# Changing a minibinder against a STAS domain-containing protein

The target is a STAS domain-containing protein from Lactobacillales.

Target sequence: MLLSIFVFIAKVSKLKFNKANETIYISGQLFFASANSLIEYFEKQDPQENIMIDLSHVHIWDESGIDALFATLNILDTKYHSYKIVGLQTTNMKLKAKIDSINSL

Starting binder: SEALARELGLSPEQYRVARRFAIQFLEAGERGGFSFEDMAAYVRREGDDPETRRGAELMRLIYREVRAEAEAQ

Computed backbone of the complex, before any changes:
């Protein structure tokens, strides 16, 4: 029997990525169960000169989500000439400061 | 509990995994993040179907158990 509870869990854990022109729109819940999906998505992207990443619809639940964002920023540093991060709402001061620095370049 | 796991038709391992998620839902709500009901509504907006609704109801039972245990501490 398919276990409906795990269907629900899978849907809660699913991040959605929509790439349009030079912007990647990400939505969903970022926590321990979804953290690797974020990292794997960017590991599979081909290098580009410029990209904008819109996190307006991402909600971070835990430290795994924060860590996944830091890991993602490291990947972006190696794959893109320049990038910007917009829309993220976070109270993590180290992450906020890093994003502000990136965006001011 | 073992009783709830049997009621839901979950093996011990399946119950442990589902319970881990229920604890995360509780902790997220306590930090002022999305509540369990917010998560259920989010999933319904992404695609409302009978299987997903049943999954949310089963998770709600485990979530209430975890919340009650936390309040008893």
């Amino acid at each position: 029997m398919l276990l409906s509870i795990f269907v629900f869990i899978a849907k809660v854990s699913k991040l959605k990525f929509n790439k349009a022109n030079e912007t990647i729109y990400i939505s969903g819940q970022l926590f321990f169960a979804s953290a690797n999906s974020l990292i794997e998505y960017f590991e599979k992207q081909d290098p580009q000169e410029n990209i904008m990443i819109d996190l307006s619809h991402v909600h971070i639940w835990d430290e795994s989500g924060i860590d996944a964002l830091f890991a993602t920023l490291n990947i972006l540093d190696t794959k893109y000439h320049s990038y910007k991060i917009v829309g993220l709402q976070t109270t993590n001061m180290k992450l906020k400061a890093k994003i502000d620095s990136i965006n001011s370049l | 509990s073992e009783a709830l796991a049997r009621e839901l038709g979950l093996s011990p391992e399946q119950y442990r995994v589902a319970r881990r998620f229920a604890i995360q839902f509780l902790e997220a709500g306590e930090r002022g993040g999305f509540s369990f009901e917010d998560m259920a509504a989010y999933v319904r907006r992404e695609g409302d179907d009978p299987e997903t609704r049943r999954g949310a109801e089963l998770m709600r039972l485990i979530y209430r158990e975890v919340r009650a245990e936390a309040e008893a501490q």

Every structure and every shift in binding described here is predicted, not measured.

## 1. Positions 18, 46 and 54

Here's my read on A to G at position 18, E to K at 46 and R to N at 54: a large predicted loss in affinity. The mutant cannot be placed reliably on the target. In the parent, binder E46 forms a salt bridge with target K16, and binder R54 rests against target S4. Charge reversal may repel K16, and glycine may loosen helix 2. The starting design remains the parent.

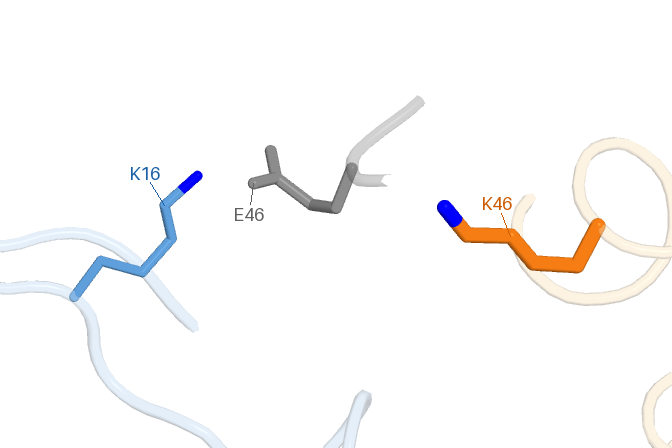
E to K at position 46 near target K16, overlaid on the parent's pose, with the old side chain gray, the new orange and the target blue. Only one of the repeated predictions is pictured each time, with dashes for its possible hydrogen bonds; the text counts only contacts that most of the models share.

## 2. Positions 10, 21 and 34

For this binder, L to A at position 10, F to N at 21 and F to Y at 34 are predicted to hinder binding. Binder F21 covers target I9, F31, F32 and A33, whereas the small, polar asparagine meets only target F6. Losing that hydrophobic cover may outweigh the new hydrogen bond from binder Y34 to target H59.

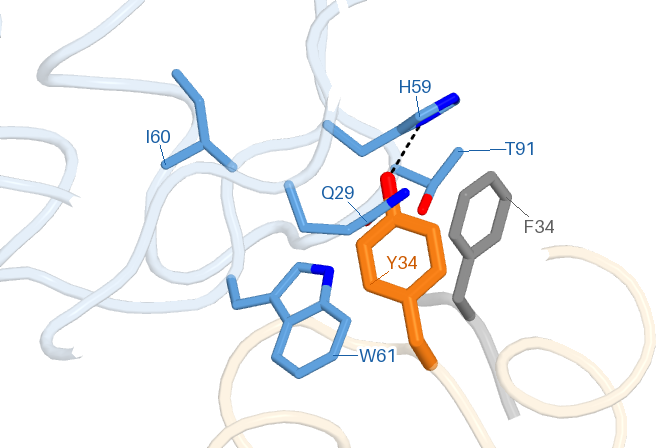
F to Y at position 34, with target Q29, H59 and W61.

## 3. Positions 34 and 42

F to Y at position 34 with Y to H at 42 is expected to leave affinity about intact. Binder residue 34 keeps its contact with target H59 but loses Q29. Residue 42 only grazes the target in either form, so there may be little to lose. The parent stays.

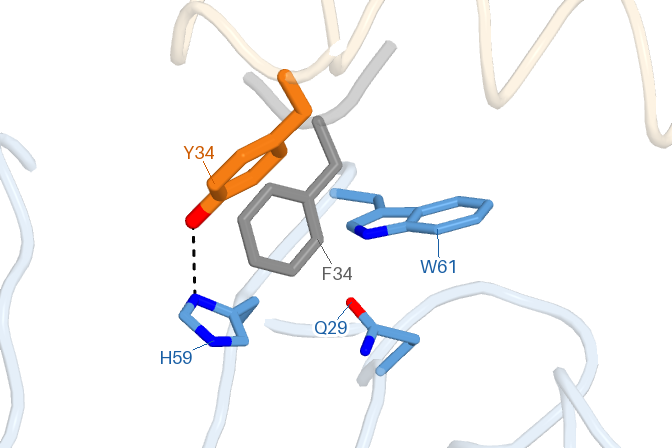
F to Y at position 34, beside target Q29, H59 and W61.

## 4. Position 44

With R to I at position 44, the modelled interface binds better. Neither side chain, on helix 3, touches the target consistently, so direct contacts do not explain the gain. Elsewhere, binder F34 picks up target F31 and F32, while binder V43 loses target K11 and V12. This mutant becomes the parent.

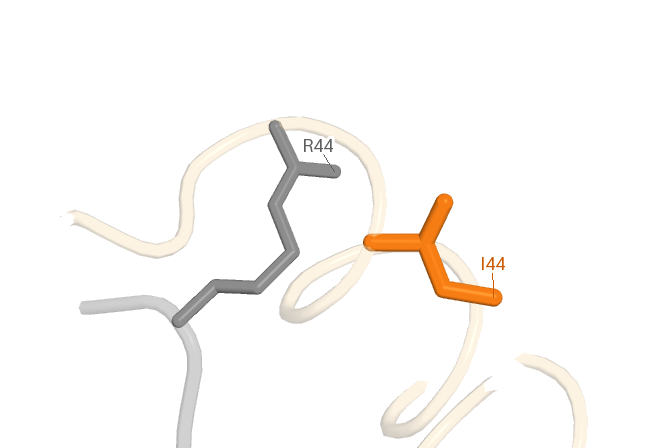
R to I at position 44, with the old binder overlaid on the new pose and no target residue close enough to draw.

## 5. Position 42

My read on Y to L at position 42 is a predicted loss in affinity. In the new parent, binder Y42 lies against target Q29, H59 and W61 and hydrogen-bonds to H59. Leucine makes no lasting contact, probably because it lacks tyrosine's reach and hydroxyl. Y42 stays.

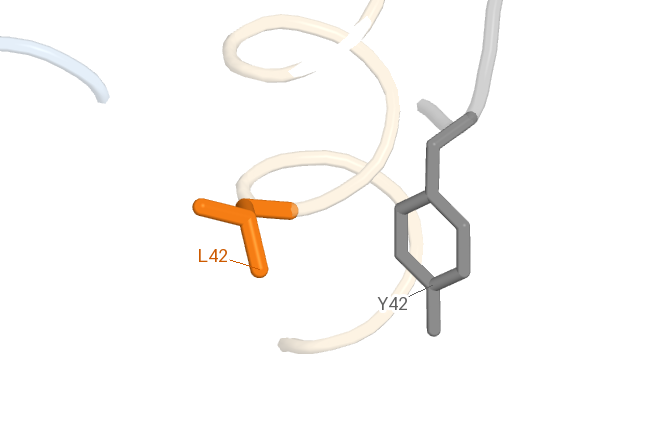
Y to L at position 42, with the old binder overlaid on the new pose and no target residue in range.

## 6. Position 56

For this binder, A to F at position 56 is computed to hinder binding severely. Both residues touch target F8 from helix 4, but the mutant shifts on the target, and binder L10, A18 and F25 each lose a contact. The likely reading is that alanine leaves room for F8 and a ring crowds it. The change is dropped.

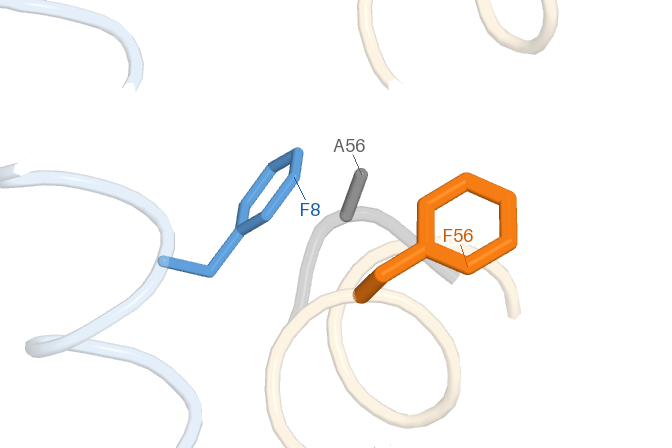
A to F at position 56, against target F8.

## 7. Positions 21 and 52

F to M at position 21 with T to V at 52 is expected to raise affinity. The flexible methionine keeps target I9 and adds F6. Valine meets target F8 and K11 as threonine does, with a methyl replacing the hydroxyl. Either could suit this largely nonpolar target helix, and both are carried forward.

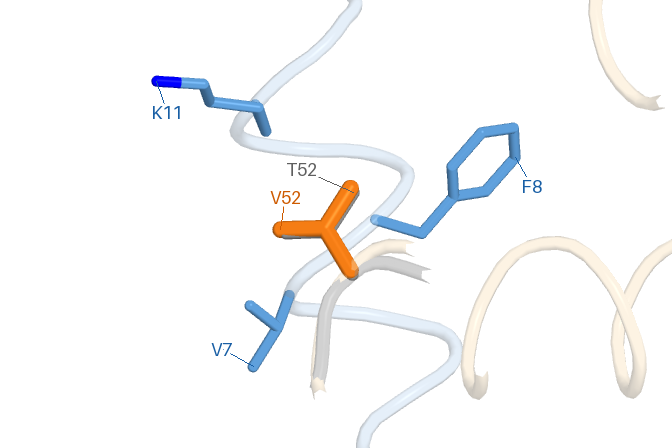
T to V at position 52, with target V7, F8 and K11.

## 8. Positions 8 and 47

With L to A at position 8 and G to S at 47, the modelled interface binds about the same. Neither original residue holds a target contact; the new alanine just brushes target I5, and the loop serine stays clear. Both positions seem peripheral, and the parent stands.

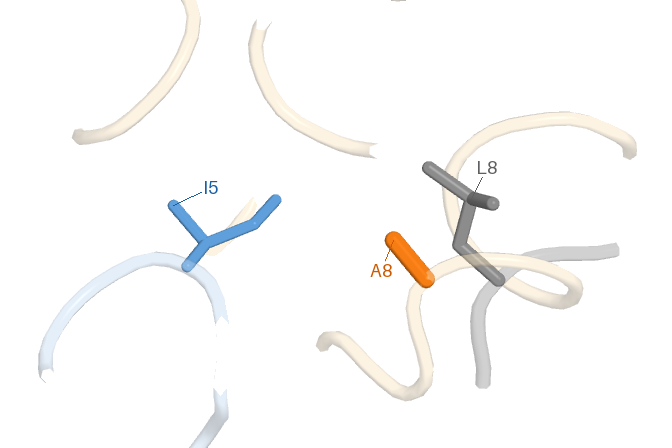
L to A at position 8, near target I5.

## 9. Positions 17, 38 and 39

Here's my read on V to E at position 17, D to R at 38 and M to F at 39: a predicted gain in affinity. Binder residues 17 and 38 keep their respective partners, target F6 and W61. Binder F39 retains methionine's contacts with target V12, Q29, F31 and W61 and adds F8. The ring may fill that site better, although its contribution is not isolated. All three changes enter the parent.

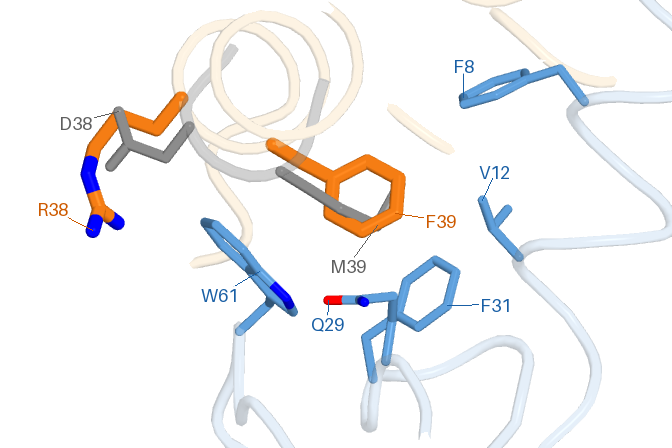
M to F at position 39 and D to R at 38, with target F8, V12, Q29, F31 and W61.

## 10. Positions 28, 34 and 52

For this binder, A to E at position 28, F to M at 34 and V to L at 52 are predicted to hinder binding. Glutamate puts a charge against the nonpolar target F32, and methionine loses the contact with target D62; either could be costly. Leucine keeps valine's partners. None is kept.

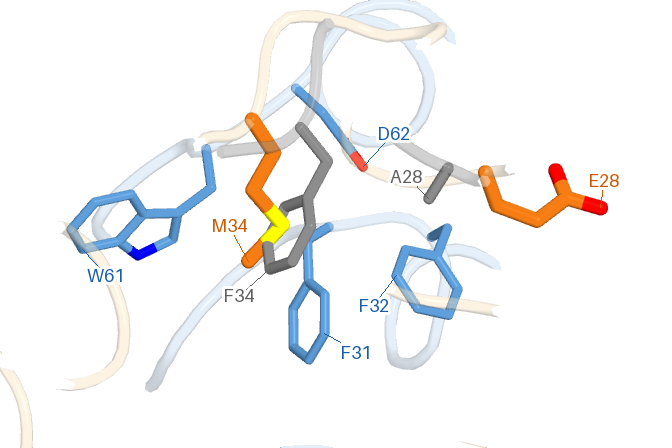
F to M at position 34 and A to E at 28, with target F31, F32, W61 and D62.

## 11. Position 52

V to T at position 52 is expected to leave affinity essentially intact. Threonine keeps target F8 but loses K11, which now forms a salt bridge with binder D48. This reversal hints that M21 mattered more in mutant 7, though the background has since changed. The parent keeps V52.

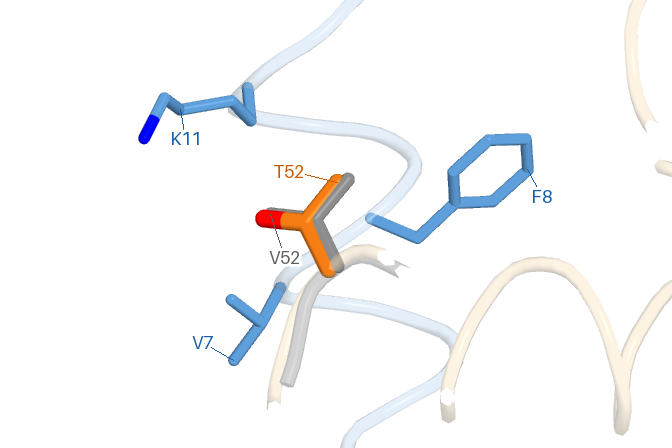
V to T at position 52, with target V7, F8 and K11.

## 12. Positions 14, 18 and 52

With Q to I at position 14, A to M at 18 and V to I at 52, the modelled interface binds far worse. Binder residue 14 trades target F6 for L2, residue 18 stays on target I5, and residue 52 adds target V7. Meanwhile, binder F36 and F39 both lose target F8, suggesting that added bulk disturbs the seating of that ring. The parent is unchanged.

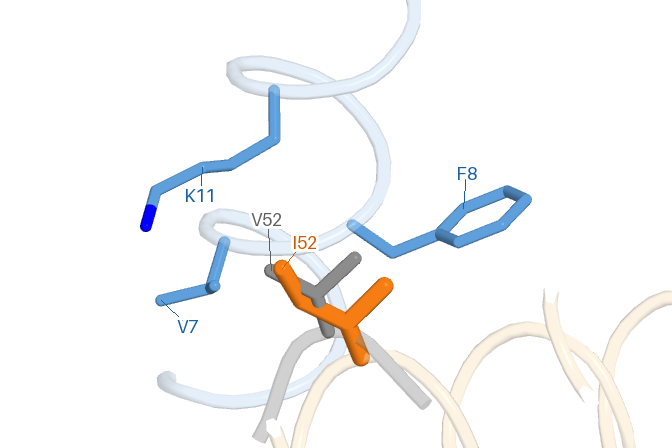
V to I at position 52, with target V7, F8 and K11.

## 13. Positions 25 and 39

My read on F to L at position 25 with F to W at 39 is a large predicted loss in affinity. Leucine still touches target F32. Tryptophan, despite its size, loses target Q29 and F31, so it may fit the site poorly, though the leucine could share the blame. Both changes are dropped.

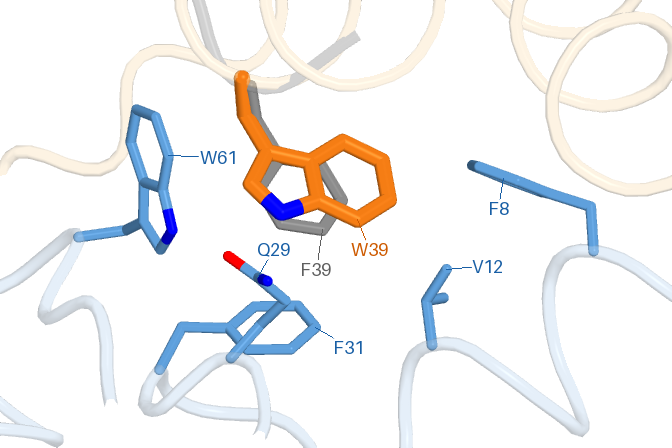
F to W at position 39, with target F8, V12, Q29, F31 and W61.

## 14. Positions 38 and 42

For this binder, R to V at position 38 with Y to M at 42 is computed to hinder binding greatly. Both new residues still touch target W61, but methionine cannot replace tyrosine's hydrogen bond to target H59. That echoes mutant 5, although valine, a poor helix former, may also contribute. The parent stands.

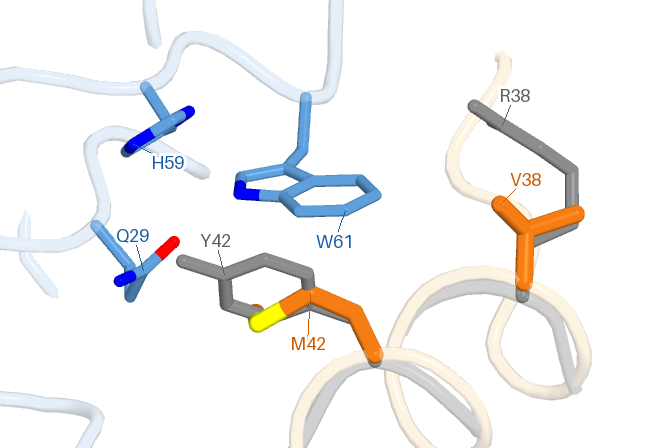
Y to M at position 42 and R to V at 38, with target Q29, H59 and W61.

## 15. Positions 34, 39 and 51

F to Y at position 34, F to L at 39 and E to W at 51 are expected to lower affinity sharply. Tyrosine leaves target F31 and F32, and leucine loses target F8, V12 and F31. The backbone hydrogen bond from binder G32 to target E63 also disappears. Tryptophan adds target L3, apparently too little to compensate, and the mutant is set aside.

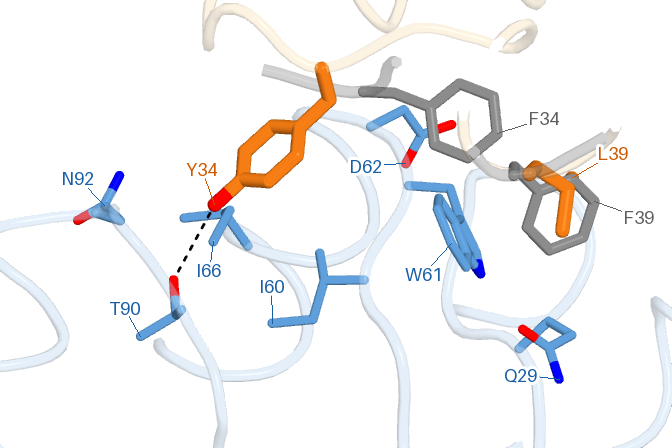
F to Y at position 34 and F to L at 39, with the old binder overlaid on the new pose, near target Q29, I60, W61 and D62.

## 16. Positions 34 and 43

With F to Y at position 34 and V to I at 43, the modelled interface binds far worse. Isoleucine keeps target F8 and adds Q29, but tyrosine loses target F31, and the backbone bond to target E63 again goes. Tyrosine is tolerated in mutant 3, where residue 34 faces target H59; its present surroundings may suit a hydroxyl less well. Neither change is isolated, and neither is kept.

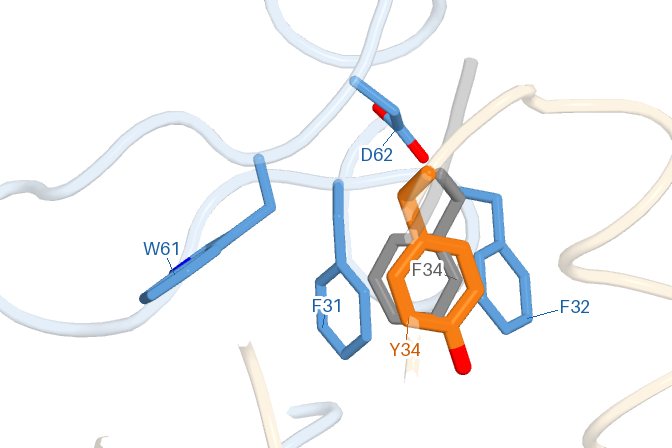
F to Y at position 34, with target F31, F32, W61 and D62.

## 17. Positions 14, 39 and 56

Here's my read on Q to N at position 14, F to L at 39 and A to E at 56: a predicted loss in affinity. Asparagine keeps target F6 and adds L3. Leucine loses target F8 and V12, while glutamate brings a charge against F8, so poorer burial of that ring is a plausible cause. The parent stays.

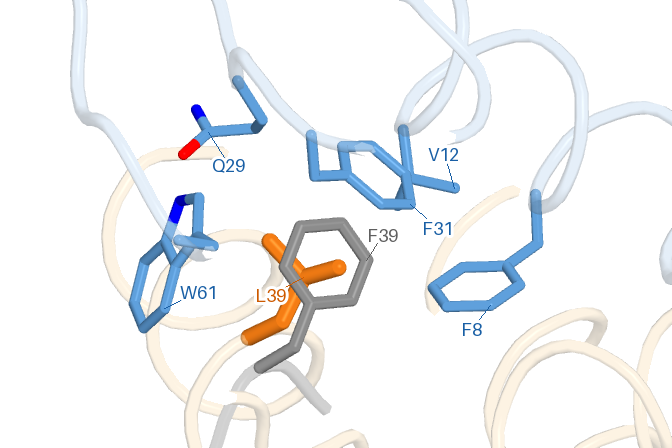
F to L at position 39, with target F8, V12, Q29, F31 and W61.

## What this target wants from a binder

The best design is mutant 9, predicted to bind far better than the start. It carries the new residues E17, M21, R38, F39, I44 and V52.

Final binder: SEALARELGLSPEQYREARRMAIQFLEAGERGGFSFERFAAYVIREGDDPEVRRGAELMRLIYREVRAEAEAQ

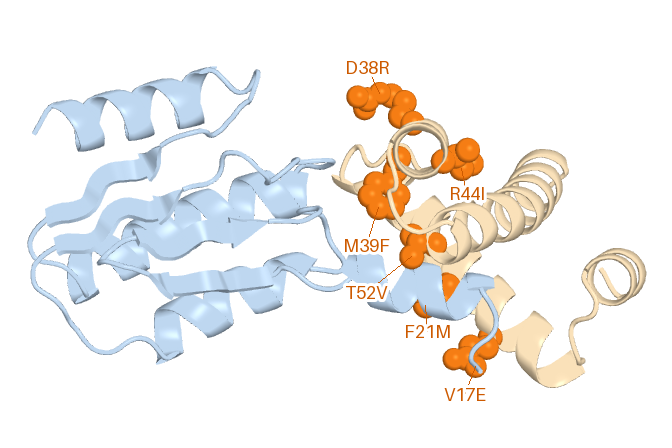
The final complex, with the target pale blue, the binder pale orange and side chains that differ from the start as orange spheres.

The predictions favor three aromatic binder residues around target W61. F39 bridges to target F8 and V12, F34 covers target F31 and F32, and Y42 hydrogen-bonds to target H59. Only Y42 is tested alone, so the case for the phenylalanines rests on combined changes.

Along the target helix bearing F8, the predictions favor modest side chains on the binder: methionine at 21, valine or threonine at 52, and a small alanine at 56. They also prefer isoleucine to arginine at 44, without a direct contact to explain it.

They argue against a bulky ring at 56 and against giving up tyrosine's hydrogen bond at 42. Less certainly, they disfavor tryptophan or leucine at 39, replacing F34 once it sits on target F31 and F32, glutamate at 28 or 56, and lysine at 46 opposite target K16.